Scientist: The target is a molybdenum cofactor guanylyltransferase from Alphaproteobacteria: MNAAFGQLGNDKVLGCVLAGGQSRRMGGGDKGLLDLGGKTMLETVLGRLTPQLPNVILNANGNPDRFSHLEFPVVPDPVGDYAGPLAGILAGLTYANDHLPHVSHVLSVAADTPFFPTALVSRFCQAVPADRPVIALASSSDKLHPVFGLWPVELRSDLFQWLETGQTGKVLAFVDRHDSVEVSFDVDTKTGLDPFFNVNRPDDLDILRKALSPHTT

The starting binder is a nanobody: QVQLVESGGGSVQPGESLRLSCQASGRITSAIRMAWYRQAPGKQRELVARIFKDGTTNYGDSAWGRFTISRDNTRNTVYLQMTSLNVEDTAVYYCNGKYLGPTPRNPSADYWGRGTQVTVSS

Folding the sequences together gives this model.
């Protein structure tokens, strides 16, 4: 009888917004601080995440004062060099381990994906058992979005060792070492946008701005 | 349940090339990664090459510089191109795939092919 699956409370989850990506194609600086219709992209992400999740931090390197107006903890990568999304995920796991003893999982979220599902947290919490480490990864349209993942804090030491020994920073190589499940989300047929649409170029911003204009009310 | 079927094995002389194929019954785009392993008589199975869903590849020490893993998602096929073969490459070569699980009770699992023999002899 499968009676207890998907019973992780959102109070046991720390949201970790990966805000420190370099944006050379976007003129340098932080992608999350780019304007998106009167708010920054990061403000839009946070406005969408915080109704779903009581605990949220930002992962970013460099001077945290550039995010001080947002009033969230800013946590740098715990390993020395930039190593991609896994370093930011490790920052979240380490923060939870050191400061939040009731938190058992970190949910990673990209700062460049402002229209991610409003059911993101609830769907992830339903997808994993409470009593053993299982990684969950988001998908849509048969594409994985590994930056959107739910990571057991129990995996912190293994991830630290993985990165410290010079292994690849690619998310799926680390996931290969563990049990994992897929959480699939539908494309919004009314807008035609995949909920995991992300900003990599200036033209992508225009697509998002158009999506905000017709239906922002 | 995914089934993996290898082909392309055979006997060759040192210095020659072979290309192995692995046909999957399930979509390989649903796998976390696909891989080739090999096992010589009396030895433990060892990794030859992996290709992850995002295209990242890893190679075992014995394959570095000589073998290339690739895939064709539309044909549900993974390839291992082997060049500069030597006697130490004689083994049964196995296709392997790891797929994300649909539920917490059935998390990710490895699937294995039955293997194809590669023999390198002068």
């Amino acid at each position: 009888m499968n009676a207890a699956f998907g019973q992780l409370g959102n109070d046991k989850v720390l949201g970790c917004v990966l805000a420190g990506g370099q944006s050379r194609r976007m003129g340098g600086g932080d992608k999350g601080l780019l304007d998106l219709g009167g708010k920054t992209m990061l403000e839009t992400v946070l406005g969408r995440l915080t109704p779903q999740l009581p605990n949220v931090i930002l992962n970013a390197n460099g001077n945290p004062d550039r995010f001080s107006h947002l009033e969230f903890p800013v946590v740098p990568d715990p390993v020395g060099d930039y190593a991609g999304p896994l370093a930011g995920i490790l920052a979240g796991l380490t923060y939870a381990n050191d400061h939040l003893p009731h938190v058992s999982h970190v949910l990673s979220v990209a700062a460049d994906t402002p229209f991610f599902p409003t059911a993101l947290v609830s769907r992830f919490c339903q997808a994993v058992p409470a009593d053993r480490p299982v990684i969950a990864l988001a998908s849509s349209s048969d594409k994985l979005h590994p930056v959107f993942g739910l990571w057991p804090v129990e995996l912190r030491s293994d991830l630290f060792q993985w990165l410290e020994t010079g292994q690849t920073g690619k998310v799926l190589a680390f996931v290969d070492r563990h049990d994992s499940v897929e959480v699939s989300f539908d494309v919004d047929t009314k807008t035609g946008l995949d909920p995991f649409f992300n900003v990599n170029r200036p033209d992508d911003l225009d697509i998002l701005r158009k999506a905000l204009s017709p239906h922002t009310t | 349940q995914v089934q993996l079927v290898e082909s392309g094995g055979g006997s060759v002389q040192p210095g020659e090339s072979l290309r192995l194929s692995c046909q999957a019954s399930g979509r390989i785009t649903s796998a976390i990664r696909m891989a080739w392993y090999r096992q010589a008589p009396g030895k433990q199975r060892e990794l030859v090459a992996r290709i992850f869903k995002d295209g990242t590849t890893n190679y075992g020490d014995s394959a570095w510089g000589r073998f290339t893993i690739s895939r064709d998602n539309t044909r549900n096929t993974v390839y291992l191109q082997m060049t500069s073969l030597n006697v130490e490459d004689t083994a049964v070569y196995y296709c392997n795939g790891k797929y994300l699980g649909p539920t917490p009770r059935n998390p990710s699992a490895d699937y294995w092919g039955r293997g194809t023999q590669v023999t390198v002899s002068s």

Where do they meet?

Colleague: The site includes a target helix carrying Leu172, Ala173 and Asp176, a strand from Ser180 to Glu182, and nearby loops, one holding Asp142 and Leu144. Numbering is sequential along each chain, without an antibody scheme. All structures and outcomes here are computed, not measured. Each step is compared with the incumbent, the best design so far.

Scientist: What does Phe52 to Leu do, in the binder's CDR2?

Colleague: The modelled interaction gets weaker. Phe52 lies against the target's Leu172, Ala173 and Asp176, whereas the variant has no reliable placement. Leucine is still hydrophobic, but may cover that helix less well than a flat ring.

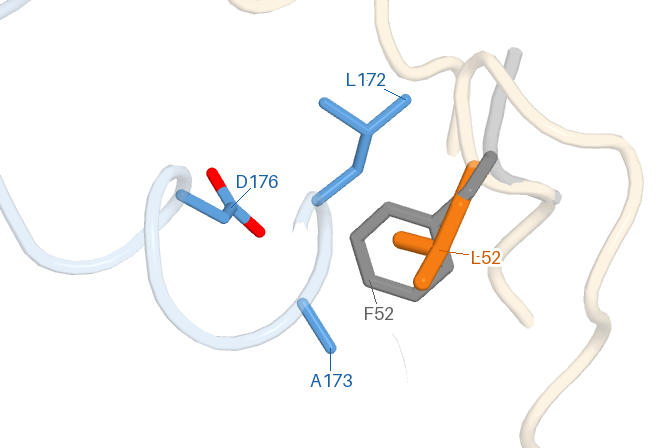
Phe52 to Leu, overlaid on the earlier pose near Leu172, Ala173 and Asp176, with the old side chain gray, the new one orange and target residues blue. Dashes in these pictures mark polar contacts in a single prediction; the text follows the consensus of the predictions, so the two can differ.

Scientist: And Arg33 to Pro in CDR1, with Asp54 to Gly in CDR2?

Colleague: Together they weaken the modelled interaction. Arg33 forms a salt bridge with the target's Asp176, while Asp54 only grazes its Lys170. Losing the charge pair is a plausible cause, but the variant's pose is uncertain and both changes also alter backbone flexibility.

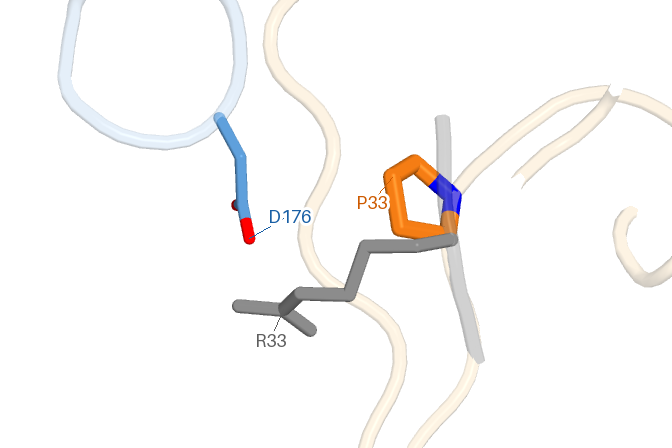
Arg33 to Pro, overlaid on the earlier pose beside the target's Asp176.

Scientist: How about Ser108 to Asn, in CDR3?

Colleague: The modelled interaction weakens. Ser108 hydrogen-bonds to the target's backbone at His178 and Ser180. Asparagine yields no dependable pose, perhaps because its longer amide cannot stand in for a compact hydroxyl.

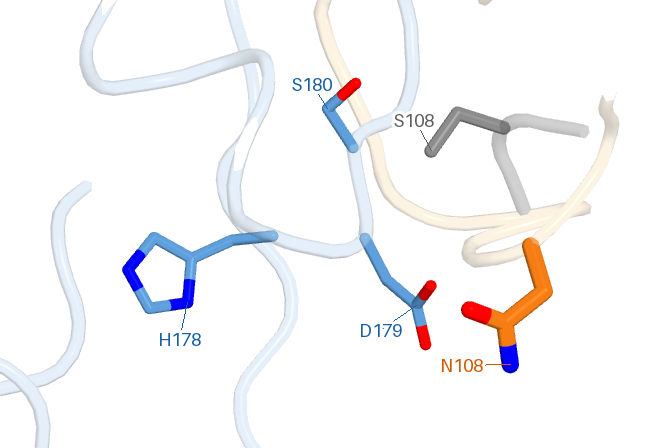
Ser108 to Asn, overlaid on the earlier pose near the target's His178, Asp179 and Ser180.

Scientist: What about Arg27 to Phe in CDR1, plus Arg105 to Ile in CDR3?

Colleague: That gives a weaker modelled interaction. Arg27 pairs with the target's Asp142, and Arg105 rests on its Phe5. Phenylalanine cannot keep the salt bridge, but without a trustworthy pose or separate variants, neither change can be singled out.

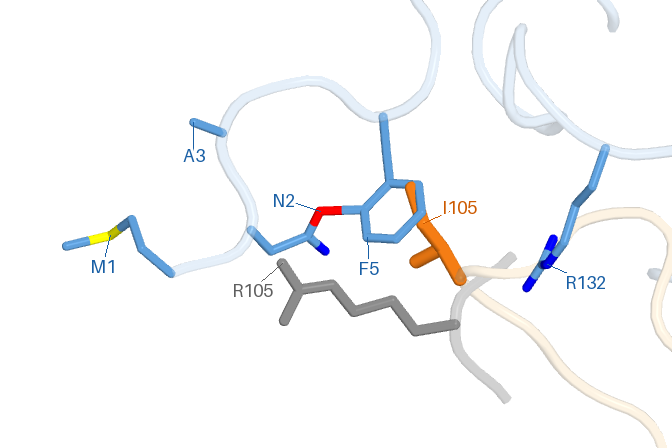
Arg105 to Ile, overlaid on the earlier pose near the target's Phe5 and Arg132.

Scientist: Suppose the binder takes Ile32 to Pro in CDR1 and Phe52 to Tyr.

Colleague: The modelled interaction comes out weaker. Ile32 brushes the target's Leu172, Val175 and Ser180, and Phe52 covers the helix. Proline could distort CDR1, or tyrosine's hydroxyl could fit poorly. The variant's placement is too uncertain to say.

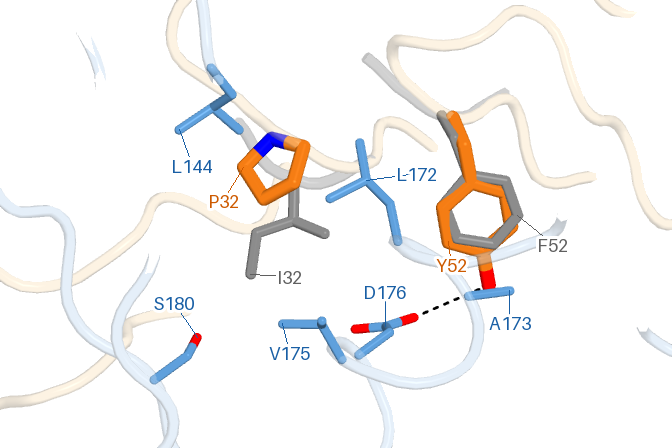
Ile32 to Pro and Phe52 to Tyr near the target's Leu172, Ala173, Val175 and Asp176.

Scientist: What happens with Gly101 to Leu, in CDR3?

Colleague: It weakens the modelled interaction. Gly101 bonds backbone to backbone with the target's Ser180 and Glu182, like a strand joining a sheet. The leucine variant finds no convincing pose, suggesting that this close approach leaves little room for a side chain.

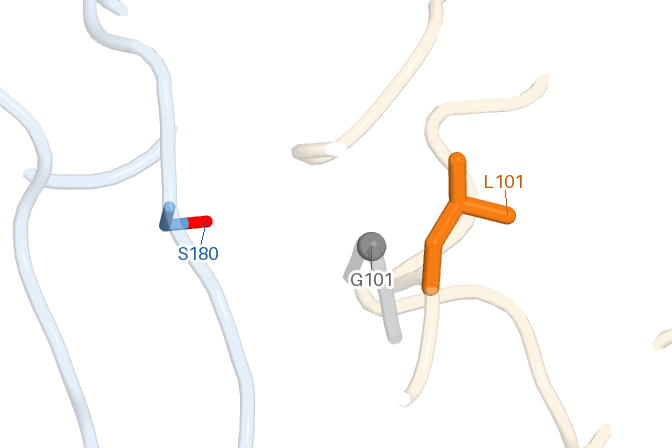
Gly101 to Leu beside the target's Ser180.

Scientist: And Arg33 to Met together with Phe52 to Leu?

Colleague: The modelled interaction is weaker, with no clear pose. Methionine is long like arginine but lacks the charge to pair with the target's Asp176. Since Leu52 is unfavorable alone, this says little about position 33.

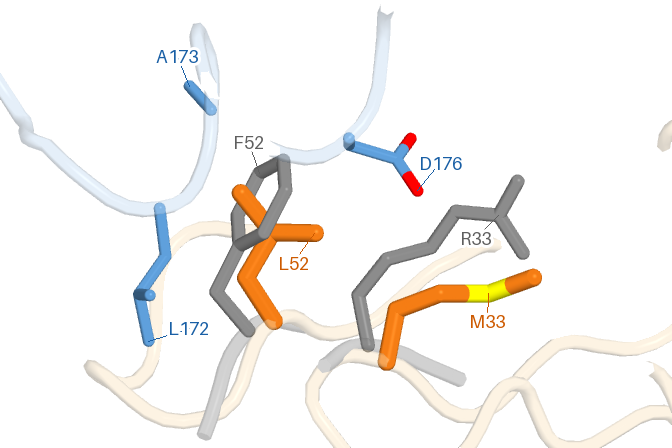
Arg33 to Met and Phe52 to Leu near the target's Leu172, Ala173 and Asp176.

Scientist: How does Ser108 to Lys fare?

Colleague: The modelled interaction gets weaker. The target's Asp179 is nearby, so a positive charge might seem attractive, yet the variant cannot be placed reliably. Lysine is probably too long to reproduce serine's close bonding to the target backbone.

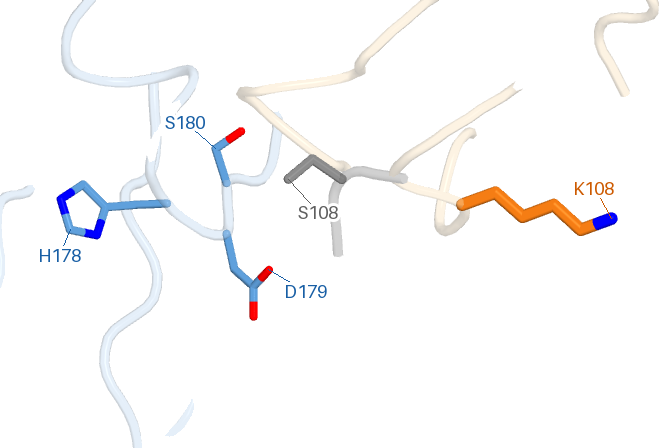
Ser108 to Lys, overlaid on the earlier pose near the target's His178, Asp179 and Ser180.

Scientist: What of Thr56 to Ser in CDR2, with Ser108 to Ala?

Colleague: They leave the modelled interaction weaker and the pose unresolved. Thr56 hardly meets the target's Lys170, while alanine removes Ser108's hydroxyl. Alongside asparagine and lysine, this suggests position 108 needs both small size and hydrogen bonding, though Ser56 may contribute. The starting design remains the incumbent.

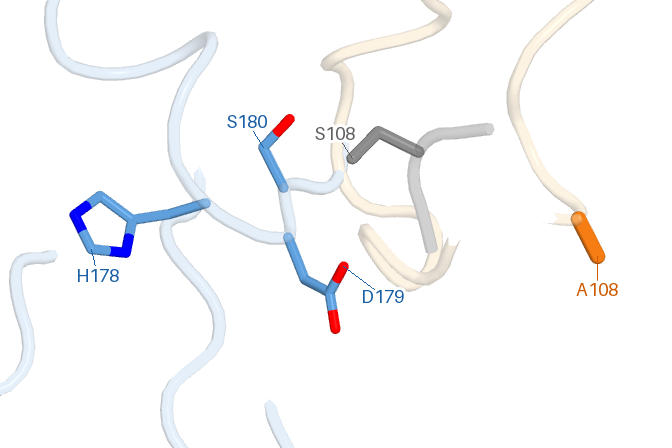
Ser108 to Ala, overlaid on the earlier pose near the target's His178, Asp179 and Ser180.

Scientist: How about Thr29 to Ser in CDR1, with Lys53 to Phe in CDR2?

Colleague: The modelled interaction gets much stronger. Thr29 has no steady contact, but serine hydrogen-bonds to the backbone of the target's Asp142. Where Lys53 meets only the target's Leu144, phenylalanine also reaches Pro146 and Leu172, a hydrophobic patch that plausibly suits a ring. The binder's Leu100 gains contact with the target's Leu137, although the binder's Arg50 loses its salt bridge to the target's Asp176. Both changes enter the incumbent, their shares of the gain unknown.

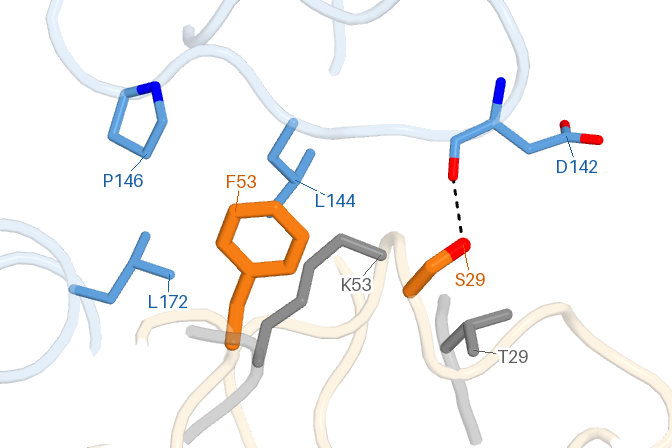
Thr29 to Ser and Lys53 to Phe with the target's Asp142, Leu144, Pro146 and Leu172.

Scientist: What about Ile32 to Thr with Gly101 to Arg?

Colleague: The modelled interaction becomes far weaker. In the incumbent, Ile32 rests against the target's Asp176 and Gly101 pairs with the strand. The variant has no credible pose. Crowding at 101 would fit the leucine result, but Thr32 could matter too.

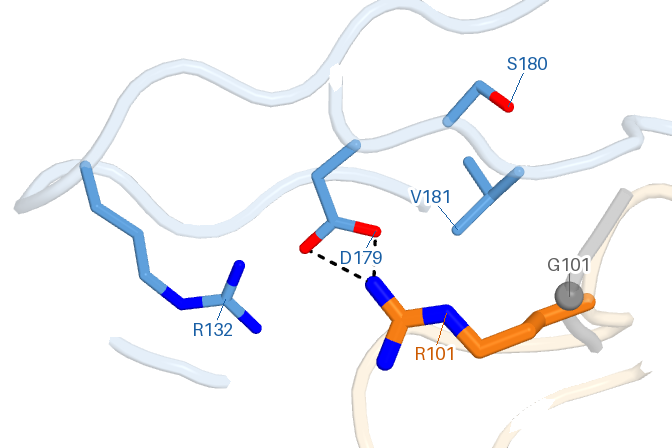
Gly101 to Arg near the target's Arg132, Asp179, Ser180 and Val181.

Scientist: And Ile28 to Pro, in CDR1?

Colleague: This strengthens the modelled interaction and is carried forward. Isoleucine has no lasting contact, whereas proline sits against the target's Asp142. The binder's Arg27 gains a salt bridge to the target's Glu182, and Ser29 trades its bond to the Asp142 backbone for packing against Asp142 and Lys143. Proline restricts the backbone, so it may hold CDR1 in a better-fitting shape.

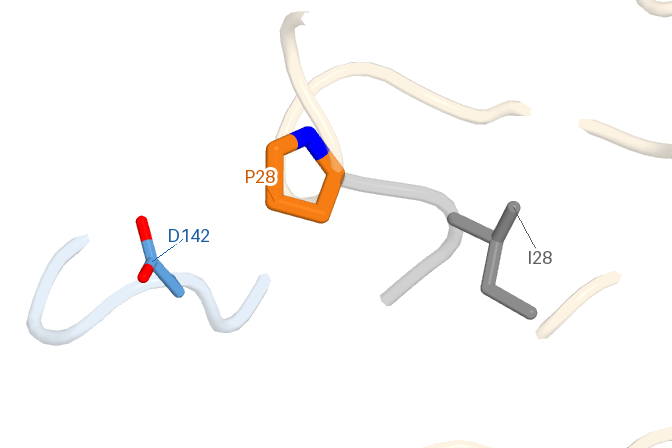
Ile28 to Pro beside the target's Asp142.

Scientist: What does Ser29 to Leu do?

Colleague: The modelled interaction weakens sharply. Ser29 nestles against the target's Asp142 and Lys143 and hydrogen-bonds to its Glu182. Leucine brings bulk without a hydroxyl to these charged surroundings, which may be why no reliable pose emerges.

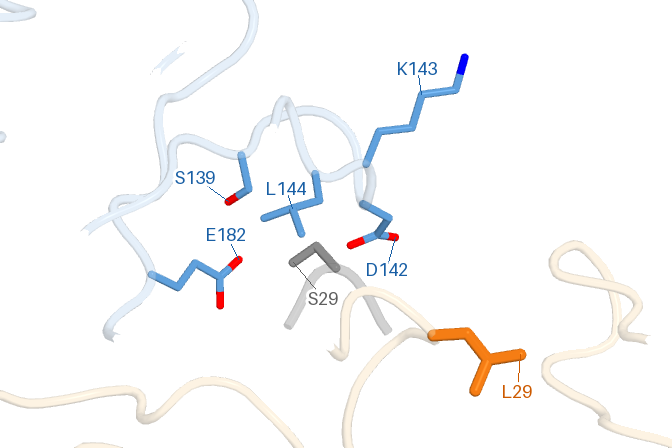
Ser29 to Leu, overlaid on the earlier pose near the target's Asp142, Lys143 and Glu182.

Scientist: How about Pro104 to Ile and Pro107 to His, both in CDR3?

Colleague: The result is a much weaker modelled interaction. Ile104 keeps proline's contacts with the target's Phe5, Ala127, Val128 and Pro129, but loses the backbone hydrogen bond to Arg132. His107 bonds to that arginine instead and still touches the target's Asp179. So small an exchange hardly explains the drop; the prolines may help shape the loop.

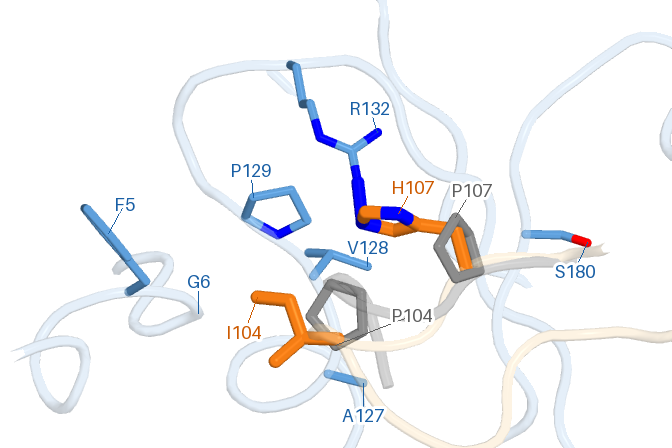
Pro104 to Ile and Pro107 to His near the target's Phe5, Ala127, Val128, Pro129 and Arg132.

Scientist: And Ser30 to Asn in CDR1, with Thr56 to Val?

Colleague: The modelled interaction grows stronger, and both changes join the incumbent. Asn30 packs against the target's Glu182, where serine makes a hydrogen bond. Val56 settles onto the target's Thr168 and Lys170, which threonine only skims. Swapping a hydroxyl for a methyl may suit their nonpolar portions, though neither change is tested alone.

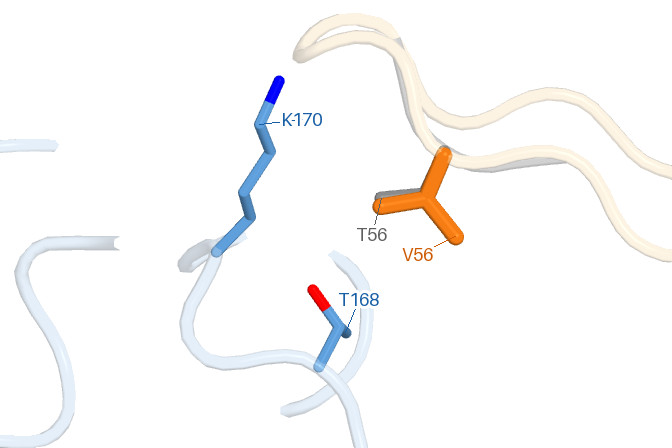
Thr56 to Val beside the target's Thr168 and Lys170.

Scientist: What happens with Ser29 to Thr plus Phe52 to Leu?

Colleague: The modelled interaction gets far weaker. Thr29 still touches the target's Asp142 and Lys143 but loses the bond to Glu182. Leu52 retains only Ala173 of the ring's helix contacts, and the binder's Asp54 loses its hold on the target's Lys170. Arg50 regains its salt bridge, evidently without compensating. This fits the earlier Leu52 result, though threonine's extra methyl may also hurt.

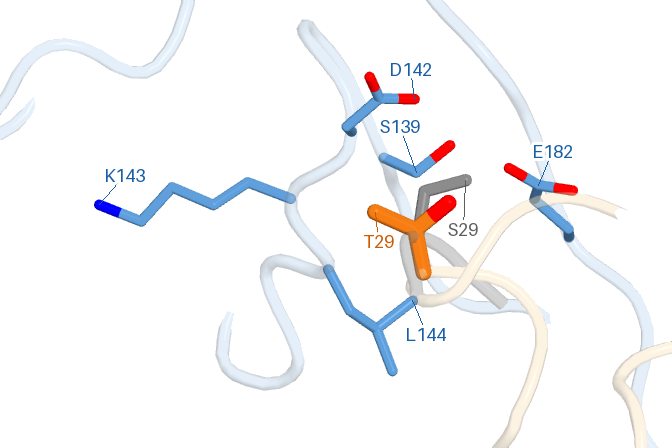
Ser29 to Thr near the target's Asp142, Lys143 and Glu182.

Scientist: What about Ala31 to Ile in CDR1, with Leu100 to Ser in CDR3?

Colleague: They greatly weaken the modelled interaction. Position 31 makes only glancing contact either way. Ser100 gains a hydrogen bond to the target's Ser180 but gives up leucine's contacts with Leu137 and Leu144, and the binder's Ser108 loses hydrogen bonds as well. Lost hydrophobic packing is a likely cause, although Ile31's part is unknown.

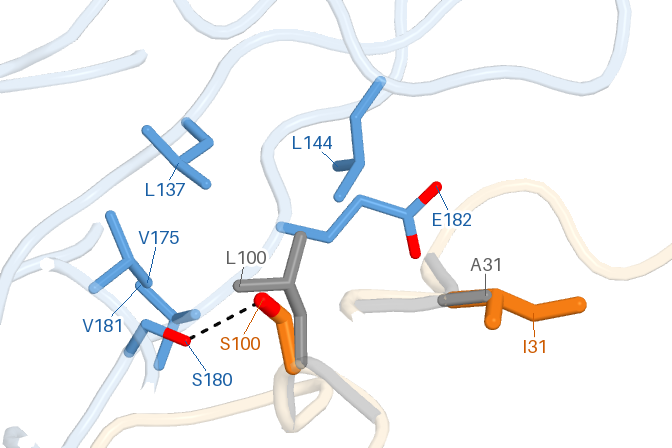
Ala31 to Ile and Leu100 to Ser near the target's Leu137, Leu144 and Ser180.

Scientist: And Pro102 to Asp with Thr103 to Tyr, in CDR3?

Colleague: The modelled interaction ends up weaker. Both original residues barely reach the target. Asp102 remains peripheral, while Tyr103 adds packing on the target's Ala127, Val128 and Pro129. Elsewhere, the binder's Ile32 and Asp54 lose contacts with the target's Leu172 and Lys170, respectively, as others appear. These mixed shifts don't clearly explain the result.

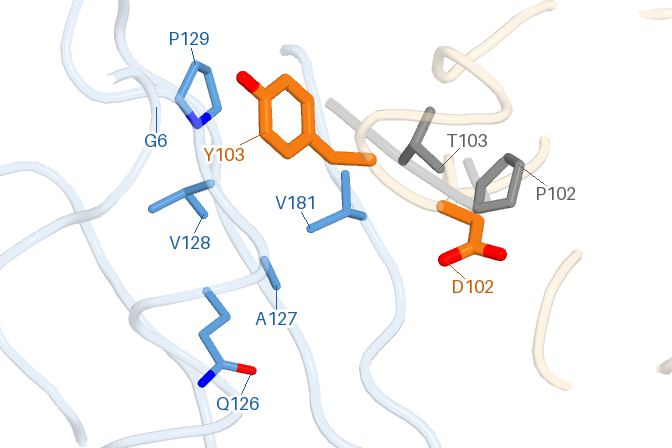
Pro102 to Asp and Thr103 to Tyr near the target's Ala127, Val128, Pro129 and Val181.

Scientist: Which design is best overall?

Colleague: The incumbent carrying Ile28 to Pro, Thr29 to Ser, Ser30 to Asn, Lys53 to Phe and Thr56 to Val. Its modelled interaction is much stronger than the start's, and its pose is predicted with confidence.

Its sequence is: QVQLVESGGGSVQPGESLRLSCQASGRPSNAIRMAWYRQAPGKQRELVARIFFDGVTNYGDSAWGRFTISRDNTRNTVYLQMTSLNVEDTAVYYCNGKYLGPTPRNPSADYWGRGTQVTVSS

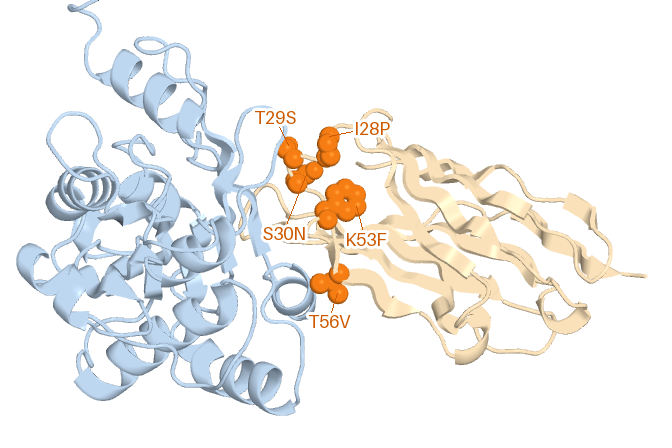
The final complex, with the target pale blue, the binder pale orange and the side chains that differ from the start as orange spheres.

Scientist: So what does this target want from a binder?

Colleague: Along the target's Ser180 to Glu182 strand, the predictions favor an intact CDR3: hydrophobic Leu100 reaching the target's Leu137 and Leu144, Gly101 for close backbone pairing, and Ser108 for its compact hydroxyl. On the helix, they favor Phe52's ring, with the binder's Arg33 and Lys98 pairing with the target's Asp176, though neither charge is tested alone.

Around the target's Asp142 and Glu182, they favor rigid Pro28 and small, polar Ser29. Asn30, Phe53 and Val56 arrive in paired changes, so their individual value is less certain, especially as Phe53 is not among the final model's steady contacts.

The predictions argue against bulk at binder positions 29, 101 and 108 and against leucine at 52. More tentatively, they disfavor a small polar residue at 100 and replacing the CDR3 prolines.